Interviewer: How does a binder hold a site where exposed hydrophobic side chains lie among acidic ones? It has to cover the oily surface without stranding the charges. That is the problem posed by this PqqD family protein from the TACK group.

The target sequence is: MSKEFYRRACLKAQVKCLVEYHLKESCHLEGNILRDENTNNEYEFSDEAAIVLSFIVDSWMTPQGVVDLLKEEFVIDNEAELLKEIERFFESLVNEGLVEKR

The starting 83-residue minibinder is: QRRKYYDRQERQYVSMLEQMLPRLKSPKEREKLEKALRKAEAAKSSKERRRILRRAVLIHQFRERRGDRNRRNGSNRISFRLQ

Backbone model:
Amino acid sequence: MSKEFYRRACLKAQVKCLVEYHLKESCHLEGNILRDENTNNEYEFSDEAAIVLSFIVDSWMTPQGVVDLLKEEFVIDNEAELLKEIERFFESLVNEGLVEKR
Amino acid sequence: QRRKYYDRQERQYVSMLEQMLPRLKSPKEREKLEKALRKAEAAKSSKERRRILRRAVLIHQFRERRGDRNRRNGSNRISFRLQ
């Protein structure tokens, strides 16, 4: 593997880790239920997803920041896997129009 | 006196946490929950207070559910995996 390929892969990963996410102001999380006041849609989340989402209700957070907070409370078997899962989760919510990224 | 500055959502979270306190089986979990209530009371903004309270509610409810399951499986570890 060339040094240039490795360097580009590392930069790509860093850019993803710098992306911050925040729940849209029109969305309200109550327990495991997210209500979107603009569409009147409701979304039910697993306990784990609701905890992850709760970190971006009132704060702009990177996925790595969320992993770091989860490590304070839980045993994380595979941090890299969890990071990817949270990134995918937040991006799916951005695609649904529920979360903003910057 | 500080209760006068809590909004409706914050009061709901506090009520939920106070209802959980007598049900907690672990002194360590009880102390963590009491610490969260003290941190929320000391918070200087409604936003910070909501953050502390919301996280505490969700995390402690999750720990109770997973703690009971982990004990039945012979494990004291509570792992986190997003599905």
């Amino acid at each position: 593997m060339s040094k240039e390929f490795y360097r580009r892969a590392c930069l790509k990963a860093q850019v993803k880790c710098l992306v911050e996410y925040h729940l849209k102001e029109s969305c309200h999380l109550e327990g495991n239920i997210l209500r979107d006041e603009n569409t009147n849609n409701e979304y039910e989340f697993s306990d784990e997803a609701a905890i992850v989402l709760s970190f971006i209700v009132d704060s702009w957070m990177t996925p790595q920041g969320v992993v770091d907070l989860l490590k304070e409370e839980f045993v994380i078997d595979n941090e890299a896997e969890l990071l990817k899962e949270i990134e995918r989760f937040f991006e799916s919510l951005v695609n649904e129009g529920l979360v903003e990224k910057r | 006196q500080r209760r006068k500055y809590y909004d409706r959502q914050e009061r709901q979270y506090v009520s939920m946490l106070e209802q959980m306190l007598p049900r907690l089986k672990s002194p360590k979990e009880r102390e963590k929950l009491e610490k969260a209530l003290r941190k929320a009371e000391a918070a200087k903004s409604s936003k910070e207070r909501r953050r502390i309270l919301r996280r505490a509610v969700l995390i402690h409810q999750f720990r109770e559910r997973r703690g009971d399951r982990n004990r039945r499986n012979g494990s004291n570890r509570i792992s986190f995996r997003l599905q």

Designer: Every verdict on binding here comes from a prediction, and the structures too are computed rather than measured. At the start, the binder's third helix lays I59 and F62 against target F74, while its arginines pair with target D47, E48, D58 and E73. The tail loop after that helix adds hydrophobic contacts through binder I78, F80 and L82.

Interviewer: What happens with Q9->E/E29->N/F62->Y in the binder?

Designer: The modelled interface improves greatly, and this mutant becomes the baseline. Binder Y62 keeps the phenylalanine's packing against target D47, E48, I51 and F74 and adds a hydrogen bond to E48, although binder R66 loses its salt bridge there. A ring tipped with a hydroxyl plausibly suits this boundary between oily and acidic surface. Binder E9 and N29, in the first two helices, make no lasting contact, but the three replacements are not separated.

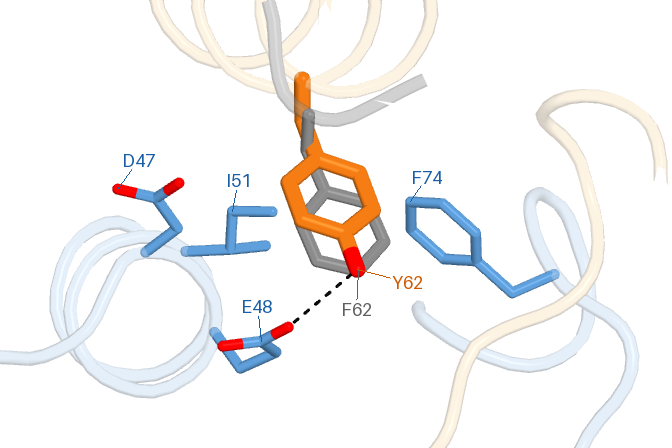
Binder F62->Y, with the old side chain gray, the new one orange, and target D47, E48, I51 and F74 blue. Dashes in these pictures mark polar contacts in a single prediction; the text counts only contacts that most of the models share.

Interviewer: And R72->K/S75->K/R81->N, all in the tail?

Designer: The modelled interface deteriorates. Neither lysine engages the target. Binder N81 trades the arginine's glancing contacts for a backbone hydrogen bond to target S46, while binder L82 leaves target V52. That lost packing may outweigh the new bond.

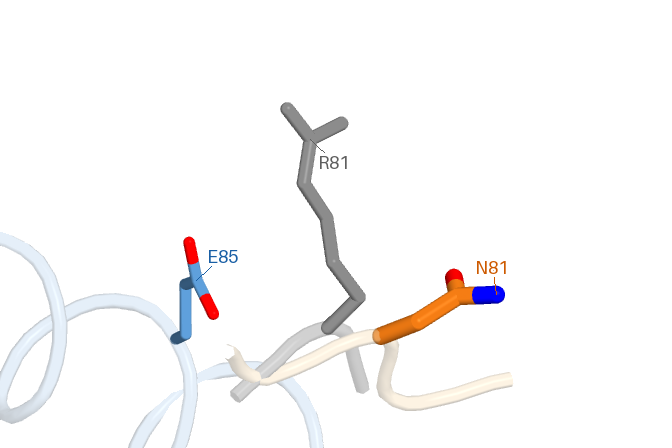
Binder R81->N, shown with target E85.

Interviewer: What about N76->A/R81->N?

Designer: This pair also makes the modelled interface deteriorate. Binder N76 has a backbone hydrogen bond with target V75, whereas A76 rests on target F74 instead. Binder K32 and L82 lose contacts as well. Both of these tail mutants contain R81->N, which makes it a suspect without isolating it.

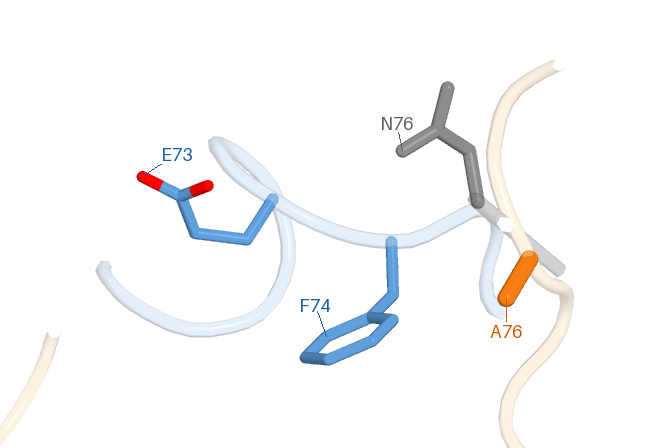
Binder N76->A beside target E73 and F74.

Interviewer: How does R54->F/R55->L fare in the third helix?

Designer: The modelled interface deteriorates relative to the baseline. Binder F54 lies against target L29 and S54 but gives up the salt bridge to target D58. Binder L55 still touches target F55 but cannot donate the arginine's hydrogen bond to its backbone. Hydrophobic contact alone apparently does not repay those polar losses.

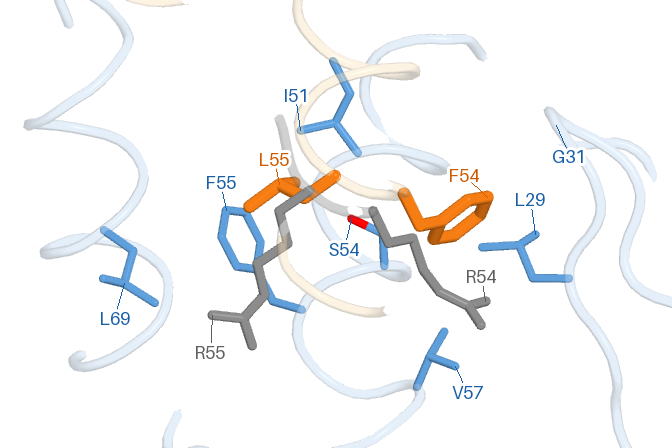
Binder R54->F/R55->L among target residues including L29, S54, F55 and V57.

Interviewer: What does K39->R/S75->L do?

Designer: The modelled interface deteriorates sharply, and the binder has no reliable predicted placement. In the baseline, binder K39 in the second helix makes no lasting contact, and S75 only grazes target F74, so the contacts do not explain the result.

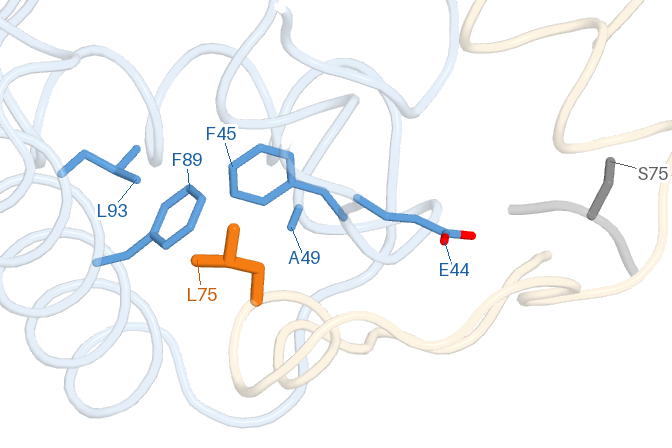
Binder S75->L, with the mutant laid onto the baseline pose, near target E44, F45, A49, F89 and L93.

Interviewer: And the acidic pair K39->E/N76->D?

Designer: With those, the modelled interface deteriorates. Binder E39 stays out of contact, and D76 keeps the backbone bond with target V75 while adding packing on target F74. Binder K32, however, loses its hydrogen bond to the backbone of target E72. Extra negative charge may also be unwelcome near so acidic a site.

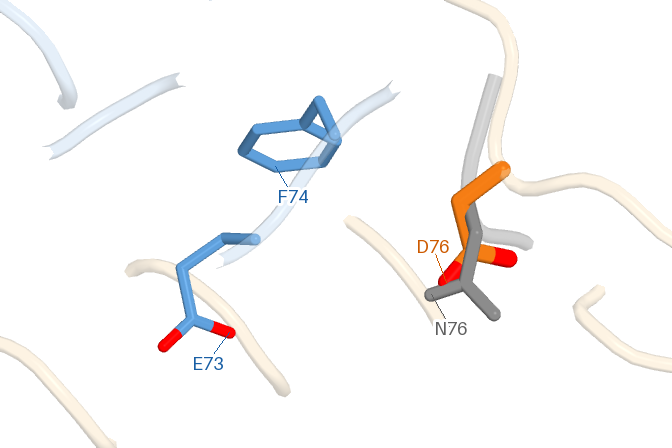
Binder N76->D next to target E73 and F74.

Interviewer: What comes of R51->A/R54->Y/N76->Y?

Designer: The modelled interface improves, and all three replacements enter the baseline. Binder A51 sits against target D58, giving up a hydrogen bond to target S59. Binder Y54 covers target L29 and S54, as phenylalanine does, but also hydrogen-bonds to the backbone of target G31. Meanwhile, binder R55 takes over the salt bridge with target D58, and Y76 keeps the existing backbone bond. The gain may come from adding a ring while keeping that acid paired.

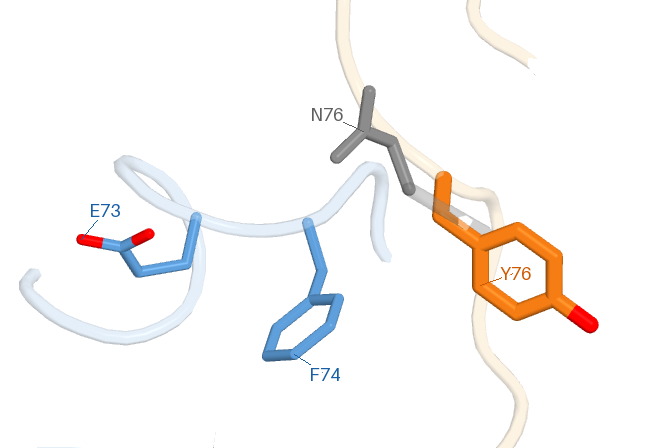
Binder N76->Y alongside target E73 and F74.

Interviewer: How about the conservative set K47->R/R55->K/Y62->F?

Designer: The modelled interface deteriorates severely, leaving no dependable pose. All three are contact positions in the third helix: binder K47 pairs with target E25, R55 with target D58, and Y62 hydrogen-bonds to target E48. Exchanging lysine and arginine preserves charge but alters reach and bonding geometry, and phenylalanine lacks the hydroxyl. Any of these could matter.

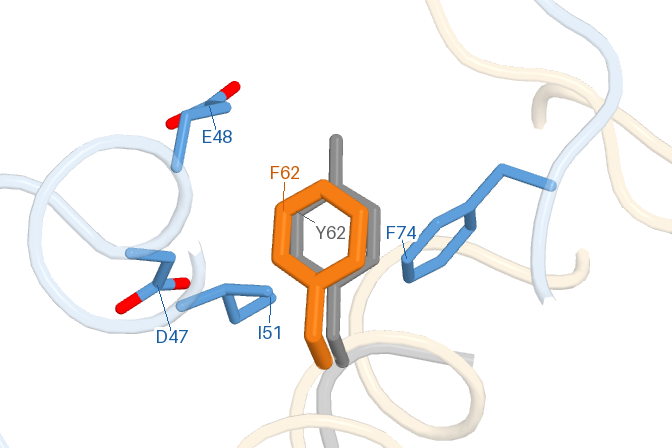
Binder Y62->F with target D47, E48, I51 and F74.

Interviewer: What is the prediction for R55->T/I78->Y?

Designer: A large deterioration of the modelled interface. Binder I78 only brushes target E48, whereas Y78 packs against it and against target L70, F74, I76 and L82. Binder T55 still contacts target S54 and F55 but loses the salt bridge to D58. That loss may be costly, and the richer tail contacts do not rescue this mutant.

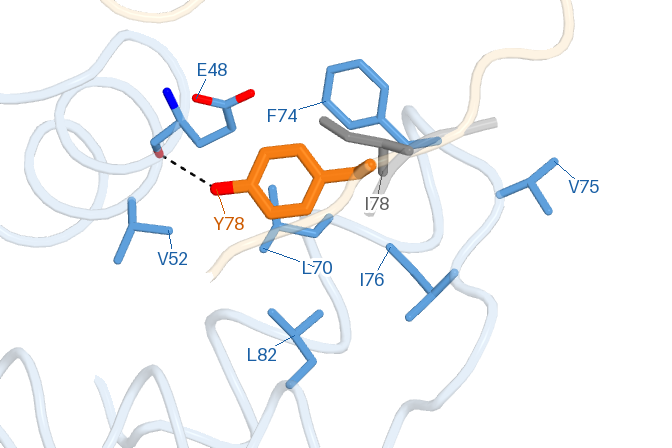
Binder I78->Y amid target E48, V52, L70, F74, V75, I76 and L82.

Interviewer: And R63->E/F80->I/L82->Q?

Designer: Here the modelled interface deteriorates greatly, with no trustworthy pose to inspect. In the baseline, binder R63 in the third helix bonds to both the side chain and backbone of target E73, so a glutamate there would probably be repelled. The tail also loses the F80 ring that touches target V52, and a leucine lightly contacting target F89.

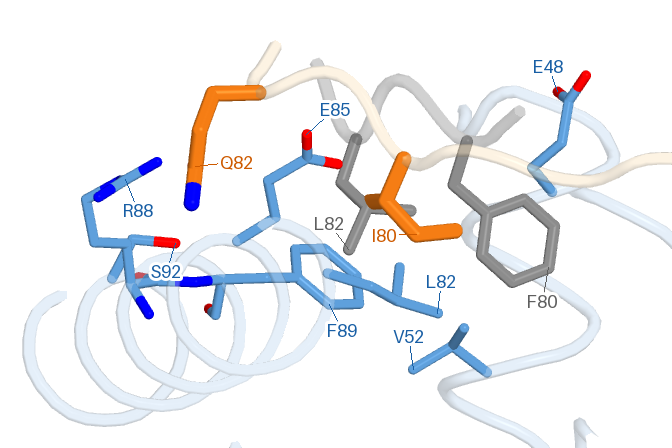
Binder F80->I/L82->Q near target residues including E48, V52, E85 and F89.

Interviewer: What follows from E48->N/Y76->A on the binder?

Designer: The modelled interface improves, making this the new baseline. The replaced residues explain little directly: binder N48, in the third helix, skims target D58 as the glutamate does, and A76 loses the backbone bond with target V75. Elsewhere, though, binder R77 gains packing on target V75, and binder F80 on target I51 and F74. Removing an acid near D58 may ease repulsion, and the smaller residue may let the tail settle differently.

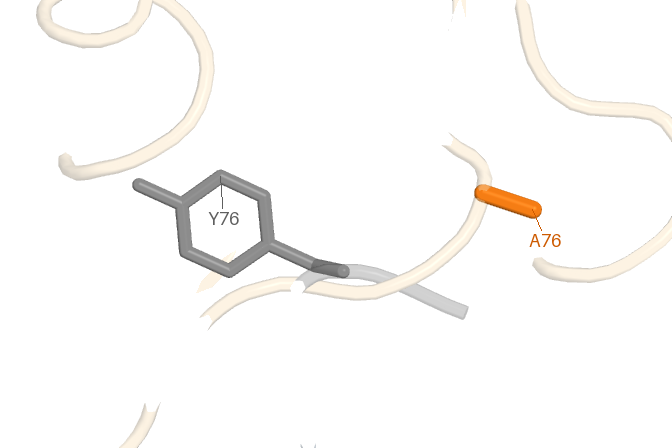
Binder Y76->A, with the old binder laid onto the new pose and no target residue close enough to draw.

Interviewer: Where does R63->L/F80->L/L82->A lead?

Designer: The modelled interface deteriorates markedly, and the binder shifts. Its L63 touches target F74 but cannot pair with target E73. Binder F80 normally nestles among target I51, V52, L70, F74 and I76; the leucine keeps V52 but moves toward target I86 and F89. Binder A82 meets target F45, leaving the patch around target A49 and I86. Losing both a charge pair and the tail's fit probably contributes.

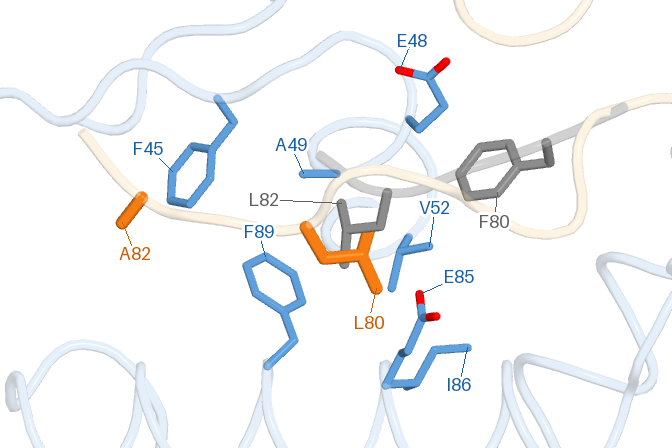
Binder F80->L/L82->A, with the old binder laid onto the new pose, near target F45, A49, V52, I86 and F89.

Interviewer: What about Y54->Q/S79->I?

Designer: The modelled interface is essentially unchanged, so the baseline stays. Binder Q54 still touches target L29 and hydrogen-bonds to its backbone in place of G31's. In the tail, I79 firms up the serine's faint contacts with target V75 and D77, while binder F80 loses target I76. The replacements could each be neutral, or could offset one another.

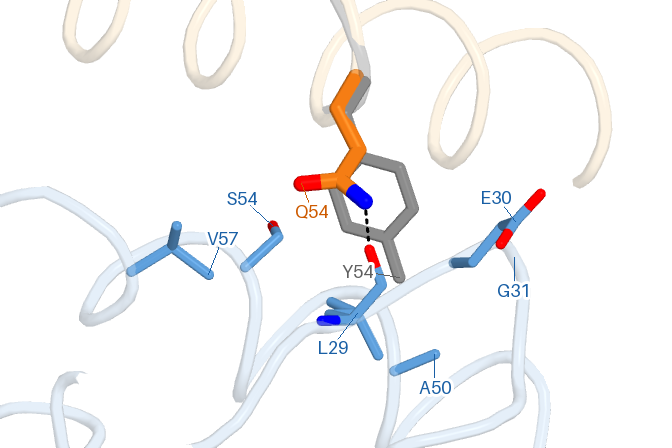
Binder Y54->Q by target residues including L29, G31 and S54.

Interviewer: And E9->Q/Y54->R/S79->H?

Designer: That mutant's modelled interface deteriorates steeply. Binder Q9 gains a hydrogen bond to target E30, and H79 makes only faint contacts. Binder R54 gives up the tyrosine's packing, moves against target V57 and, along with binder R50, pairs with target D58. Binder R55 and K47 lose their salt bridges, so the new charge pairs seem to displace existing ones.

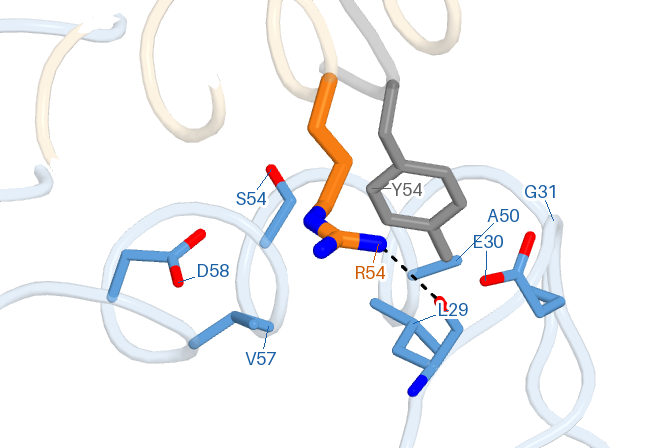
Binder Y54->R with target residues including L29, G31, V57 and D58.

Interviewer: How does K32->V/R65->G/R66->W turn out?

Designer: The modelled interface deteriorates drastically, and no credible pose emerges. The replacements remove binder K32's hydrogen bond from the second helix to target E72, and the salt bridges from binder R65 and R66 to target D47 and E48. Glycine may also loosen the third helix.

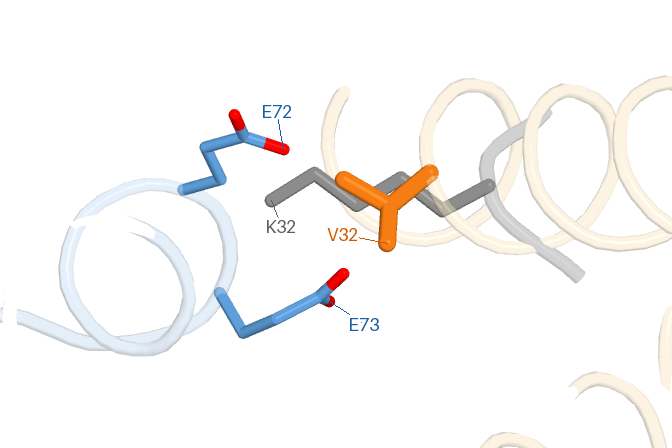
Binder K32->V near target E72 and E73.

Interviewer: What happens with R63->H/F80->K?

Designer: There is a large deterioration in the modelled interface. Binder H63 keeps the hydrogen bond to the backbone of target E73 but loses the salt bridge. Binder K80 abandons the hydrophobic pocket and scarcely reaches target E85, while binder I78 loses its backbone pairing with target V75. A charged side chain is probably too costly to bury where the ring sits.

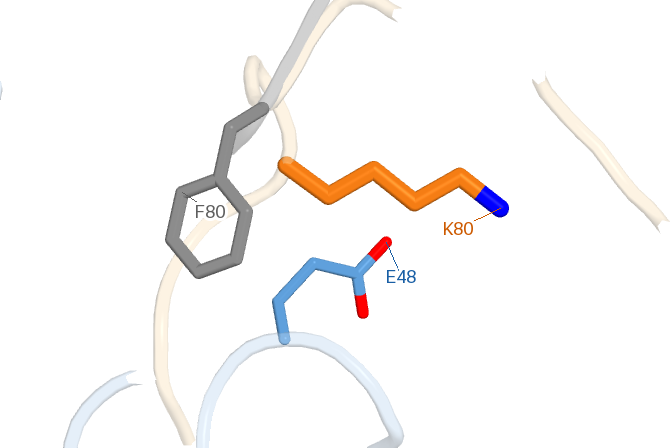
Binder F80->K, with the old binder laid onto the new pose, beside target E48.

Interviewer: And A51->R/L58->V/Y62->F, along the third helix?

Designer: The modelled interface deteriorates heavily, and the pose moves. Binder R51 regains its hydrogen bond to target S59, and V58 keeps target I51 but exchanges A50 for S54. Binder F62 loses both packing and hydrogen bonding with target E48. This again suggests that the hydroxyl matters, although Y62->F never appears alone.

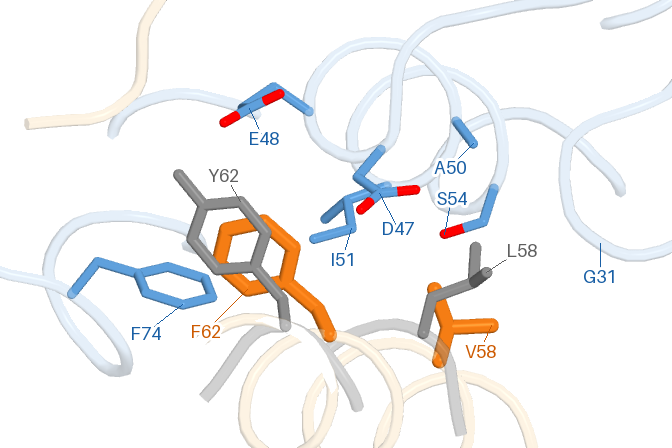
Binder L58->V/Y62->F among target residues including E48, A50, I51, S54 and F74.

Interviewer: Which design comes out best overall?

Designer: The one carrying Q9->E/E29->N/E48->N/R51->A/R54->Y/F62->Y/N76->A. Its modelled interface improves greatly over the start and is predicted with confidence.

Its sequence is: QRRKYYDREERQYVSMLEQMLPRLKSPKNREKLEKALRKAEAAKSSKNRRAILYRAVLIHQYRERRGDRNRRNGSARISFRLQ

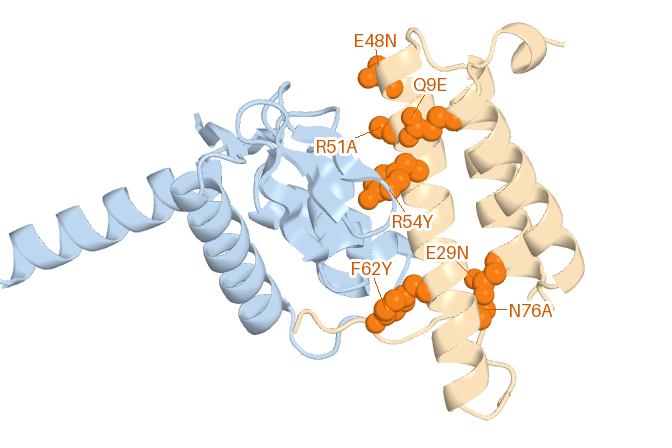
The final complex, with the target pale blue, the binder pale orange, and side chains that differ from the start as orange spheres.

Interviewer: So what does this target want from a binder?

Designer: The predictions favor a helix with a hydrophobic center and a positive rim. Binder L58 and I59 cover target I51 and F74, while binder K47, R55, R63, R65 and R66 pair with target E25, D58, E73, D47 and E48, respectively. At binder positions 54 and 62, they favor side chains that both pack and hydrogen-bond: tyrosine at each, with glutamine a possible alternative at 54.

In the binder's tail, they favor aromatic F80 in the hydrophobic pocket, leucine at 82, and backbone pairing of I78 and F80 with target V75. Alanine serves at 51 and 76. Because the replacements come in groups, these preferences are inferences, but the predictions argue against stripping the rim's arginines, crowding target D58 with more of them, dropping the hydroxyl at 62, or making position 80 smaller or charged.